A tyrosine on a helix of bovine uteroglobin marks the site studied here, where it meets the light chain of an antibody Fv. The heavy chain also covers a neighboring helical surface of acidic and hydrophobic residues.

Target sequence: EVCPSLLYVLGNLIAGTPSSFEATLEPFSPDEDMKEATSQLKTLVDTLSPKAKDSMLELMMKIIQSPECA

Starting binder: VH: QVQLQQSGPRLVRPSQTLSLTCAISGDSVSKKYVAWSWIRQSPSRGLEWLGRTLYFKRWYNDYAVSVKSRITVNPDTSRNQFTLQLNSVTPEDTALYYCARDIESPLPFFNDALEYWGQGTLVTVSS VL: QSALTQPASVSGSPGQSITISCTGTSSNIGGYDGVNWYQQHPDKAPKVLLYEVNKRPSGVSSRFSGSKSGNTASLTISGLQAEDQADYHCSSLTDNPTFVFGGGTKLTVL

Predicted complex (target, then binder):
Amino acid sequence: EVCPSLLYVLGNLIAGTPSSFEATLEPFSPDEDMKEATSQLKTLVDTLSPKAKDSMLELMMKIIQSPECA
Amino acid sequence: QVQLQQSGPRLVRPSQTLSLTCAISGDSVSKKYVAWSWIRQSPSRGLEWLGRTLYFKRWYNDYAVSVKSRITVNPDTSRNQFTLQLNSVTPEDTALYYCARDIESPLPFFNDALEYWGQGTLVTVSS
Amino acid sequence: QSALTQPASVSGSPGQSITISCTGTSSNIGGYDGVNWYQQHPDKAPKVLLYEVNKRPSGVSSRFSGSKSGNTASLTISGLQAEDQADYHCSSLTDNPTFVFGGGTKLTVL
């Protein structure tokens, strides 16, 4: 079952700034290797086209409104 | 210069439907990356967010759990406005009602800051 | 019984700094950076002062600053002025992708 907090992290990965994405991870106390890996992932995601990002965000809206996340 | 102008009745009888309208100038109700909300304020409960509508490739609505069974928020693109309908009102629905627009954000589900507010409409629910 | 707890009132003298707290849970302030502050003068609609913890909209004085630690967010007003006398409300995103408000704090400038 996907919860809203995970989708908040993912939404910031897709459409947030590097700093807003890093802030979503702070409650989970990531170590330095985890921070480096997620920073590299953010860089890659930021190369996606605006169309690709919007499509992913639309899919996430469907997921969060689904019975599985209610 | 975004402006929100509210209209609607100020007295509603119990069991009836409260209906309010928020007319928008300087912006479009279908503007990407913003949401259009209704909020109310009372001395006993303070500020309460009630619900919103937003356009992101299609129309979405989100409603507060406390009113979800009774509320509808509808956009009207032809008149550039959005409405609140709250069914089956009781005196506990007496409040100052505001419409508002969120700060523009690329995250469609997670906007919560209310940047532009209407003038407020005091609605009394009484016999 | 607001979801977020604020002190009912605070006071300060002109030129001082004051801080207003807003305490929630891991399901709101602790889990999300969608924490906002509003100023409301009598008979007026609220006006956003801060969003996303510490970001200021254009036109808001740098005397207003924000922070959070754990489940508590804070608004700090430095160089207190008479026109800062108002009600202050916090709000936060929640696990339901909506938001809740605090009960409000009345600031009196002495």

All structures and binding effects here are computed, not measured. Binder residues carry H: (heavy) or L: (light) and are numbered sequentially along each chain; unprefixed residues belong to the target.

## Design 1

Problem: H:Lys57 touches Asp54 and forms a salt bridge with Glu58, H:Phe109 rests against Met61 and Ile64, and the L:Asp33 backbone hydrogen-bonds to Tyr8. Would H:p.Lys57Arg, H:p.Phe109Ile and L:p.Asp33Asn disrupt binding?

Solution: No, predicted binding looks undisturbed, and the starting binder stays. Arginine keeps the bridge and adds a hydrogen bond to Ser55, isoleucine retains only Ile64, and the backbone bond survives. Gains and losses may cancel.

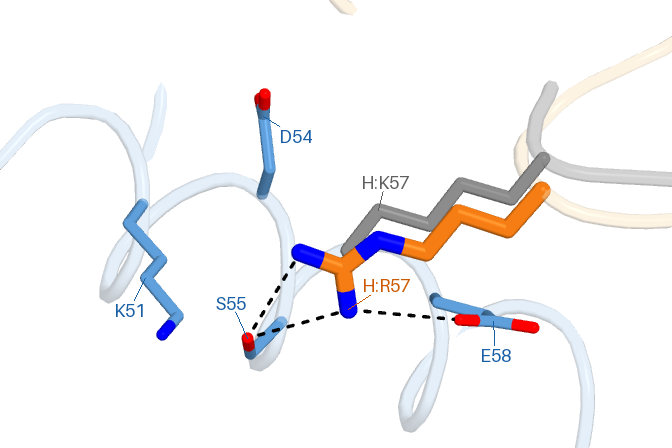
H:p.Lys57Arg beside Asp54, Ser55 and Glu58, with the old side chain gray, the new orange and target residues blue. These views use one predicted model apiece and draw its polar contacts as dashes; the discussion ignores those that don't recur across predictions.

## Design 2

Problem: H:Tyr33 hydrogen-bonds to Asp54, H:Asn61 grazes Gln65, and H:Pro108 contacts Leu57 and Met61. Suppose H:p.Tyr33His, H:p.Asn61Tyr and H:p.Pro108Val are introduced. What happens to binding?

Solution: Little change is predicted, so none is kept. Histidine only brushes Asp54, tyrosine stays marginal at Gln65, and valine finds no lasting contact. The lost interactions seem dispensable here.

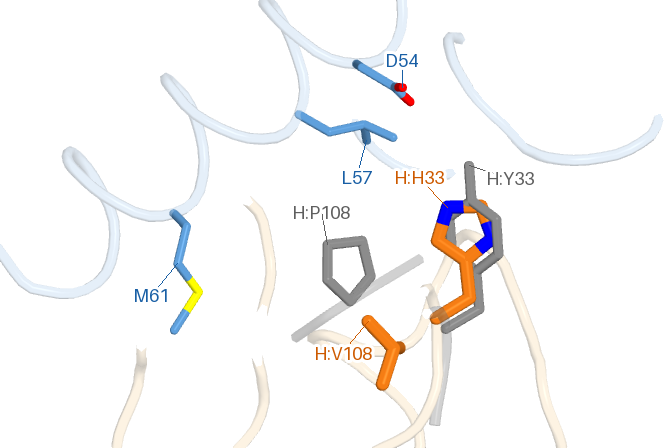
H:p.Tyr33His and H:p.Pro108Val with Asp54, Leu57 and Met61.

## Design 3

Problem: H:Lys57 meets Asp54 and Glu58, H:Pro106 touches Ala15, and H:Pro108 contacts Leu57 and Met61. With H:p.Lys57Arg, H:p.Pro106Lys and H:p.Pro108Ile, which direction would binding move?

Solution: Probably nowhere; the prediction stays flat. Arginine still pairs with Glu58, and the new lysine pairs with Asp54 and touches Leu57. Isoleucine merely skims Met61, perhaps offsetting that gain.

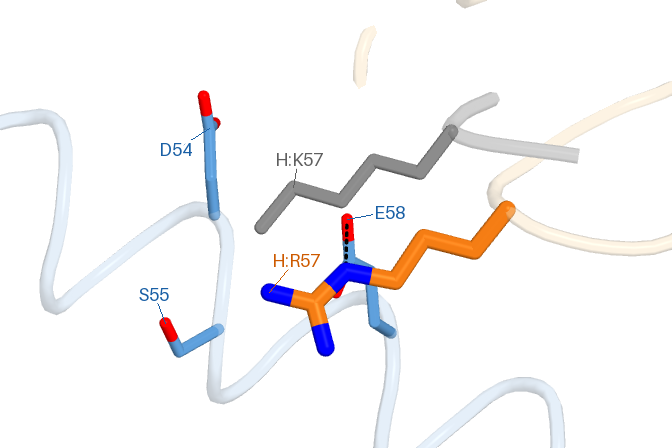
H:p.Lys57Arg with Asp54, Ser55 and Glu58.

## Design 4

Problem: H:Asp102, in CDR-H3, has no stable target contact. Is the binder improved by H:p.Asp102Ala?

Solution: It appears so: predicted binding improves, making this the best design so far. Alanine makes no stable contact either, but H:Phe110 gains Met60 and L:Asp95 gains Pro4, while two contacts elsewhere lapse. The effect looks indirect; removing the charge may let the loop settle better against a hydrophobic surface.

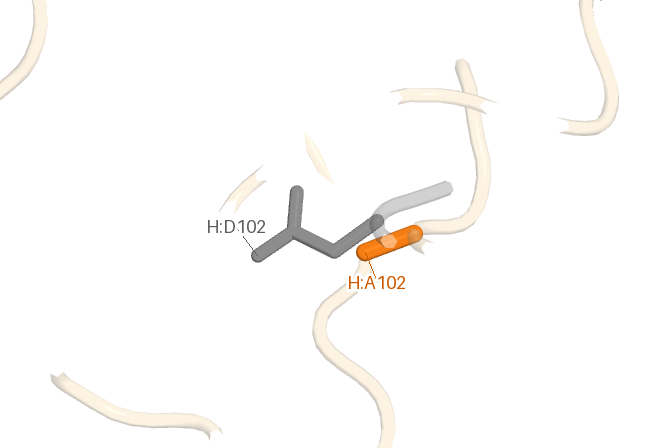
H:p.Asp102Ala, with no target residue near enough to draw.

## Design 5

Problem: H:Lys57, in CDR-H2, pairs with Glu58. Would H:p.Lys57Arg alone strengthen the grip?

Solution: No, modelled binding stays roughly where it is. Arginine keeps the bridge and bonds to Ser55, but H:Tyr33 loses its bond to Asp54. Either positive side chain seems to suit this acidic patch.

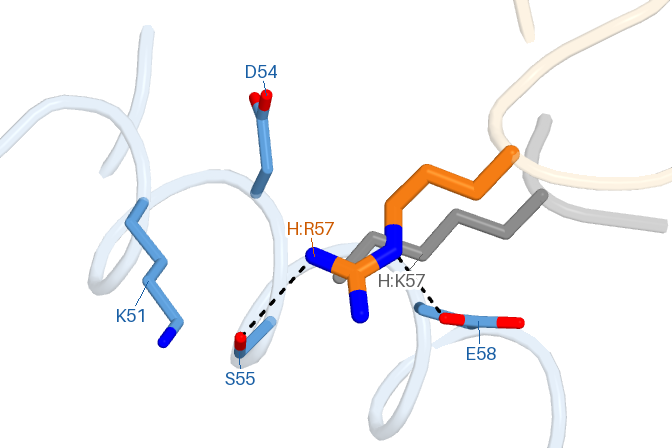
H:p.Lys57Arg among Lys51, Asp54, Ser55 and Glu58.

## Design 6

Problem: H:Phe109 now lies against Leu57, Met60 and Met61, and L:Asp33 bonds to Tyr8. Would H:p.Phe109Met and L:p.Asp33Asn disrupt binding?

Solution: No, computed binding holds level. Methionine keeps Met60 and Met61, apparently an adequate hydrophobic substitute. Asparagine preserves the Tyr8 bond, presumably because it comes from the backbone.

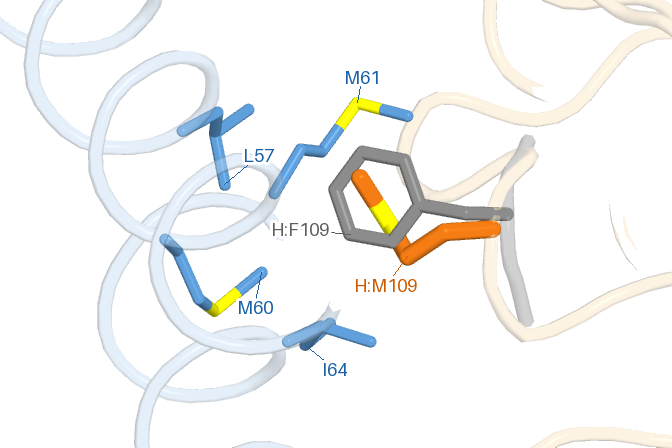
H:p.Phe109Met with Leu57, Met60, Met61 and Ile64.

## Design 7

Problem: H:Lys57 pairs with Glu58; in CDR-L1, L:Asp33 bonds to Tyr8 and L:Gly34 scarcely reaches it. Suppose H:p.Lys57Arg, L:p.Asp33Asn and L:p.Gly34Val are introduced. What happens to binding?

Solution: It is predicted to improve, and all three changes carry forward. Valine rests against Tyr8, asparagine keeps the backbone bond, arginine adds Ser55, and H:Tyr60 bonds to Glu58. Since the other two changes appear in neutral designs, valine filling space beside the ring is the likeliest explanation, though it is not tested alone.

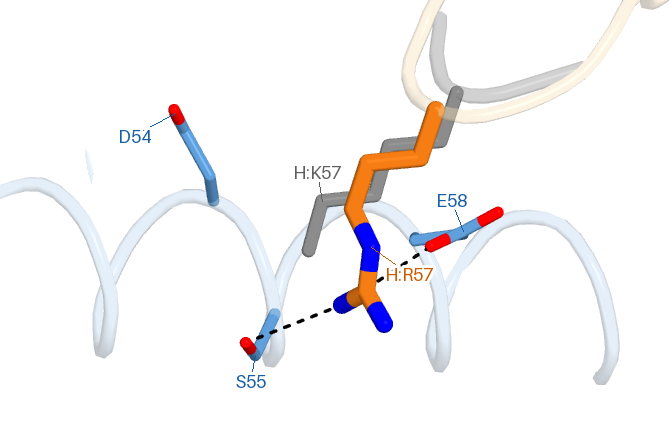
H:p.Lys57Arg near Asp54, Ser55 and Glu58.

## Design 8

Problem: H:Lys32 forms a salt bridge with Asp54, and H:Arg58 with Glu58; H:Tyr60 bonds to Glu58 and touches Met61. Is the binder improved by H:p.Lys32Tyr, H:p.Arg58Tyr and H:p.Tyr60Gln?

Solution: It appears not; predicted binding worsens slightly. H:Tyr32 has no steady partner, H:Tyr58 leans on Glu58 and Lys62, and glutamine keeps only Met61. Losing two salt bridges plausibly outweighs the new packing.

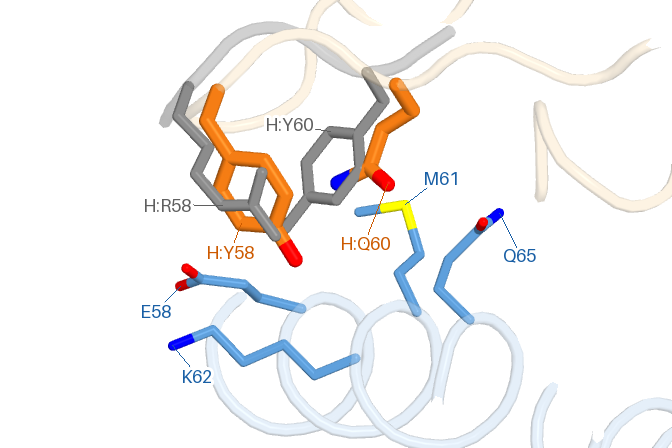
H:p.Arg58Tyr and H:p.Tyr60Gln with Glu58, Met61, Lys62 and Gln65.

## Design 9

Problem: H:Tyr33 bonds to Asp54, while H:Tyr60 engages Glu58 and Met61. Would H:p.Tyr33Asn and H:p.Tyr60Thr strengthen the grip?

Solution: No, the modelled grip weakens. Asparagine loses Asp54, threonine touches only Met61, and H:Arg57 loses its Glu58 bridge. Shorter side chains may cover this helix poorly; since design 2 tolerates losing H:Tyr33, suspicion leans toward H:Thr60.

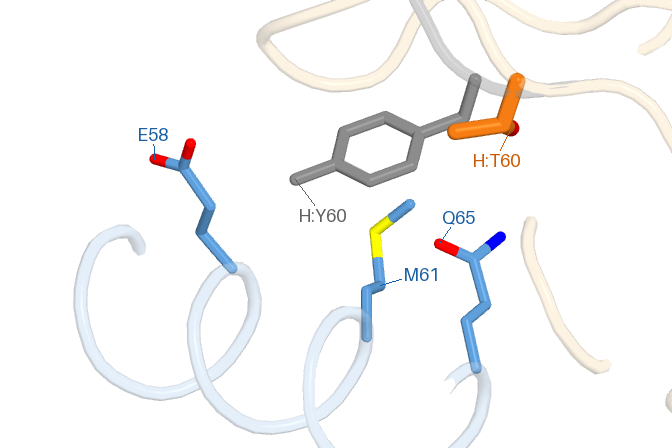
H:p.Tyr60Thr with Glu58, Met61 and Gln65.

## Design 10

Problem: Neither H:Val34 nor H:Leu54 now touches the target consistently. If the best design so far acquires H:p.Val34Ala and H:p.Leu54Phe, which direction would binding move?

Solution: It is expected to stay flat. Alanine remains uninvolved, while the larger phenylalanine reaches Met61. H:Tyr60 lets go of Glu58, possibly an even trade.

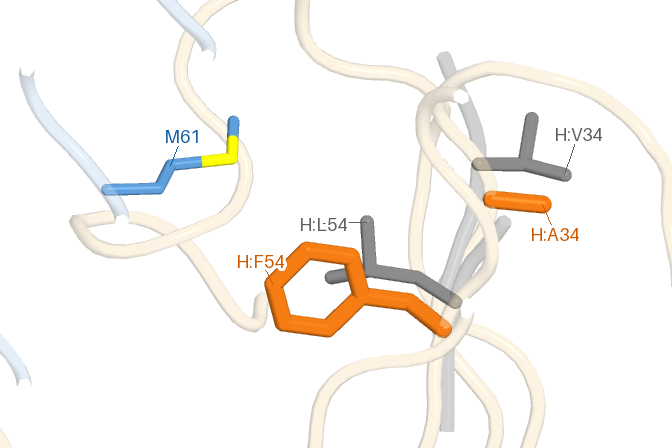
H:p.Leu54Phe and H:p.Val34Ala with Met61.

## Design 11

Problem: H:Arg57 engages Ser55 and Glu58, H:Pro106 grazes Ala15 and Leu57, and H:Phe110 nestles among Leu7, Tyr8, Met60 and Ile64. Would H:p.Arg57Tyr, H:p.Pro106Tyr and H:p.Phe110Val disrupt binding?

Solution: Yes, predicted binding is severely disrupted. No reliable arrangement of the complex emerges, so contacts cannot explain the result. Shrinking a ring that spans two helices, removing a charge and crowding the loop could each contribute.

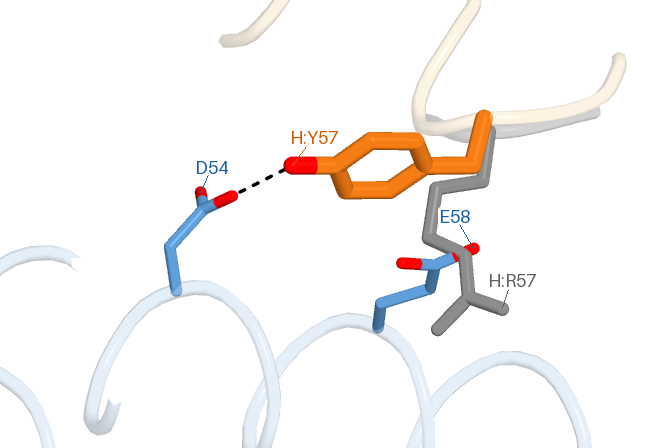
H:p.Arg57Tyr with Asp54 and Glu58, the old binder overlaid on the new pose.

## Design 12

Problem: H:Phe109, in CDR-H3, contacts Leu57 and Met61. Suppose H:p.Phe109Met is introduced alone. What happens to binding?

Solution: Hardly any change is predicted. Flexible methionine keeps both neighbors and adds Met60 and Ile64, but touching more residues need not mean a better fit than the ring provides.

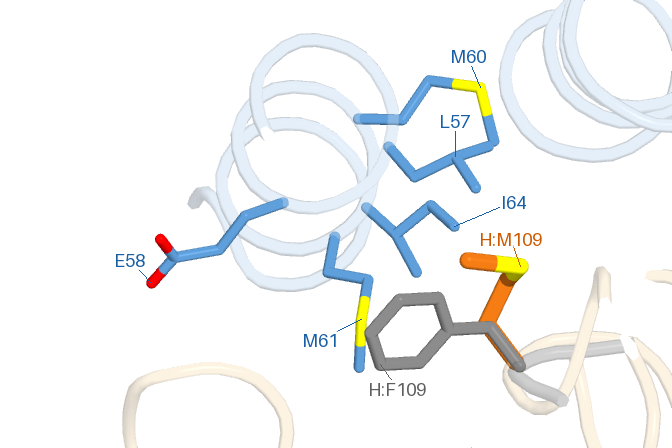
H:p.Phe109Met among Leu57, Met60, Met61 and Ile64.

## Design 13

Problem: H:Leu54 lacks a lasting contact, and H:Phe109 meets Leu57 and Met61. Is the binder improved by H:p.Leu54Phe together with H:p.Phe109Met?

Solution: It appears so: predicted binding improves slightly, and this becomes the best design so far. Both new side chains touch Met61, and methionine also meets Met60. Neither helps in earlier designs, so they may complement each other around Met61.

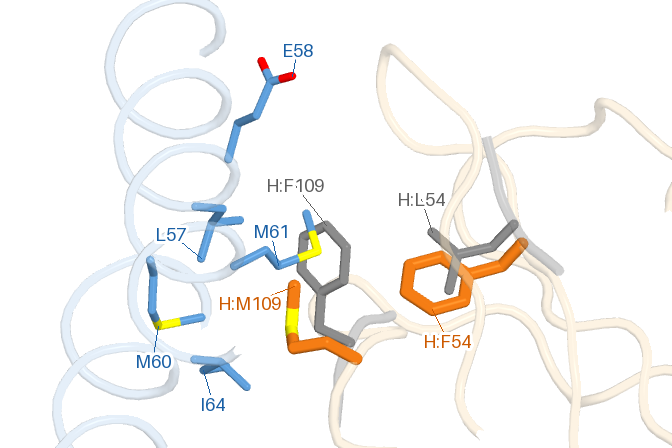
H:p.Phe109Met and H:p.Leu54Phe with Leu57, Met60, Met61 and Ile64.

## Design 14

Problem: H:Tyr60 lies against Met61 and Gln65, L:Gly30 has no steady contact, and L:Asp95 bonds to the Glu1 backbone. Would H:p.Tyr60Lys, L:p.Gly30Met and L:p.Asp95Leu strengthen the grip?

Solution: No, the computed grip weakens. Lysine keeps Met61 and pairs with Glu58, but H:Arg57 loses that bridge. Methionine only brushes Pro27, and leucine touches Glu1 without bonding. A relocated bridge probably cannot repay the lost ring and hydrogen bond.

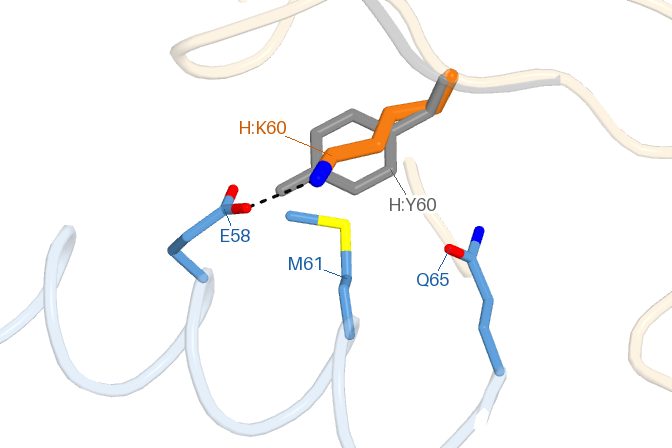
H:p.Tyr60Lys with Glu58, Met61 and Gln65.

## Design 15

Problem: H:Phe56, in CDR-H2, covers Asp54, Leu57, Glu58 and Met61. If the best design so far acquires H:p.Phe56His, which direction would binding move?

Solution: Probably nowhere; predicted binding is level. Histidine keeps these neighbors and hydrogen-bonds to both acids, while H:Arg57 switches its bridge to Asp54. The new bonds may only repay the cost of shedding water.

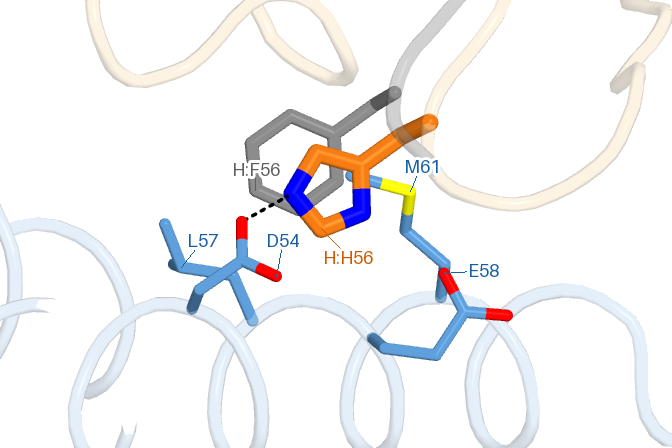
H:p.Phe56His with Asp54, Leu57, Glu58 and Met61.

## Design 16

Problem: H:Met109 touches Met60 and Met61. Would H:p.Met109Leu disrupt binding?

Solution: No, modelled binding looks undisturbed, and methionine stays. Leucine contacts Met61 and Ile64, while H:Phe110 loses Ile64. This patch seems to accept several hydrophobic shapes.

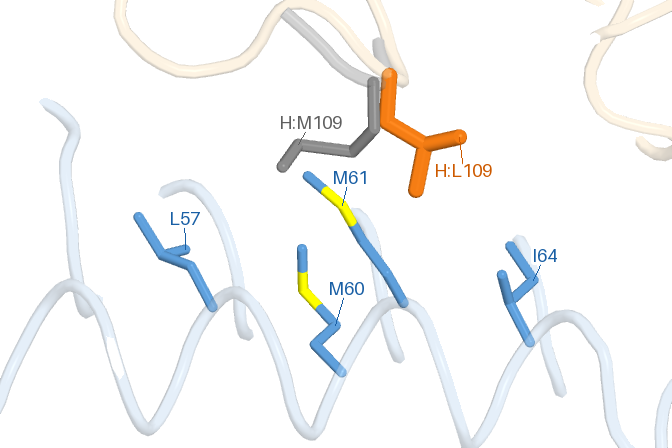
H:p.Met109Leu with Leu57, Met60, Met61 and Ile64.

## What the target wants

Design 13 is the best overall, with far better predicted binding than the start. It carries H:p.Leu54Phe, H:p.Lys57Arg, H:p.Asp102Ala, H:p.Phe109Met, L:p.Asp33Asn and L:p.Gly34Val.

Final binder: VH: QVQLQQSGPRLVRPSQTLSLTCAISGDSVSKKYVAWSWIRQSPSRGLEWLGRTFYFRRWYNDYAVSVKSRITVNPDTSRNQFTLQLNSVTPEDTALYYCARAIESPLPMFNDALEYWGQGTLVTVSS VL: QSALTQPASVSGSPGQSITISCTGTSSNIGGYNVVNWYQQHPDKAPKVLLYEVNKRPSGVSSRFSGSKSGNTASLTISGLQAEDQADYHCSSLTDNPTFVFGGGTKLTVL

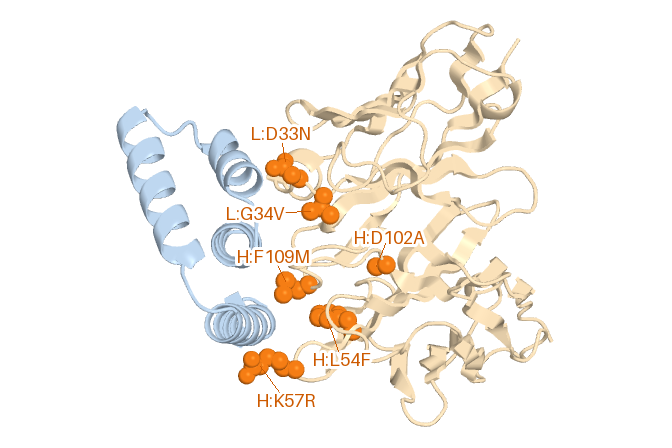
The final complex, with the target pale blue, the binder pale orange and side chains differing from the start as orange spheres.

The predictions favor a hydrophobic center with polar edges. H:Phe110 spans Leu7, Tyr8, Met60 and Ile64, while L:Tyr32, L:Val34 and L:Leu93 surround Tyr8 and the L:Asn33 backbone bonds to it. Around Met61, H:Phe54 with H:Met109 has a slight advantage, though leucine can replace that methionine. Away from direct contact, alanine is preferred to aspartate at H:102.

Beside Asp54 and Glu58, the predictions favor positive side chains at H:32 and H:57, a phenylalanine or histidine ring at H:56, and tyrosine at H:60. They caution against removing those charges, replacing H:Tyr60 or shrinking H:Phe110, although each warning rests on designs with several changes at once.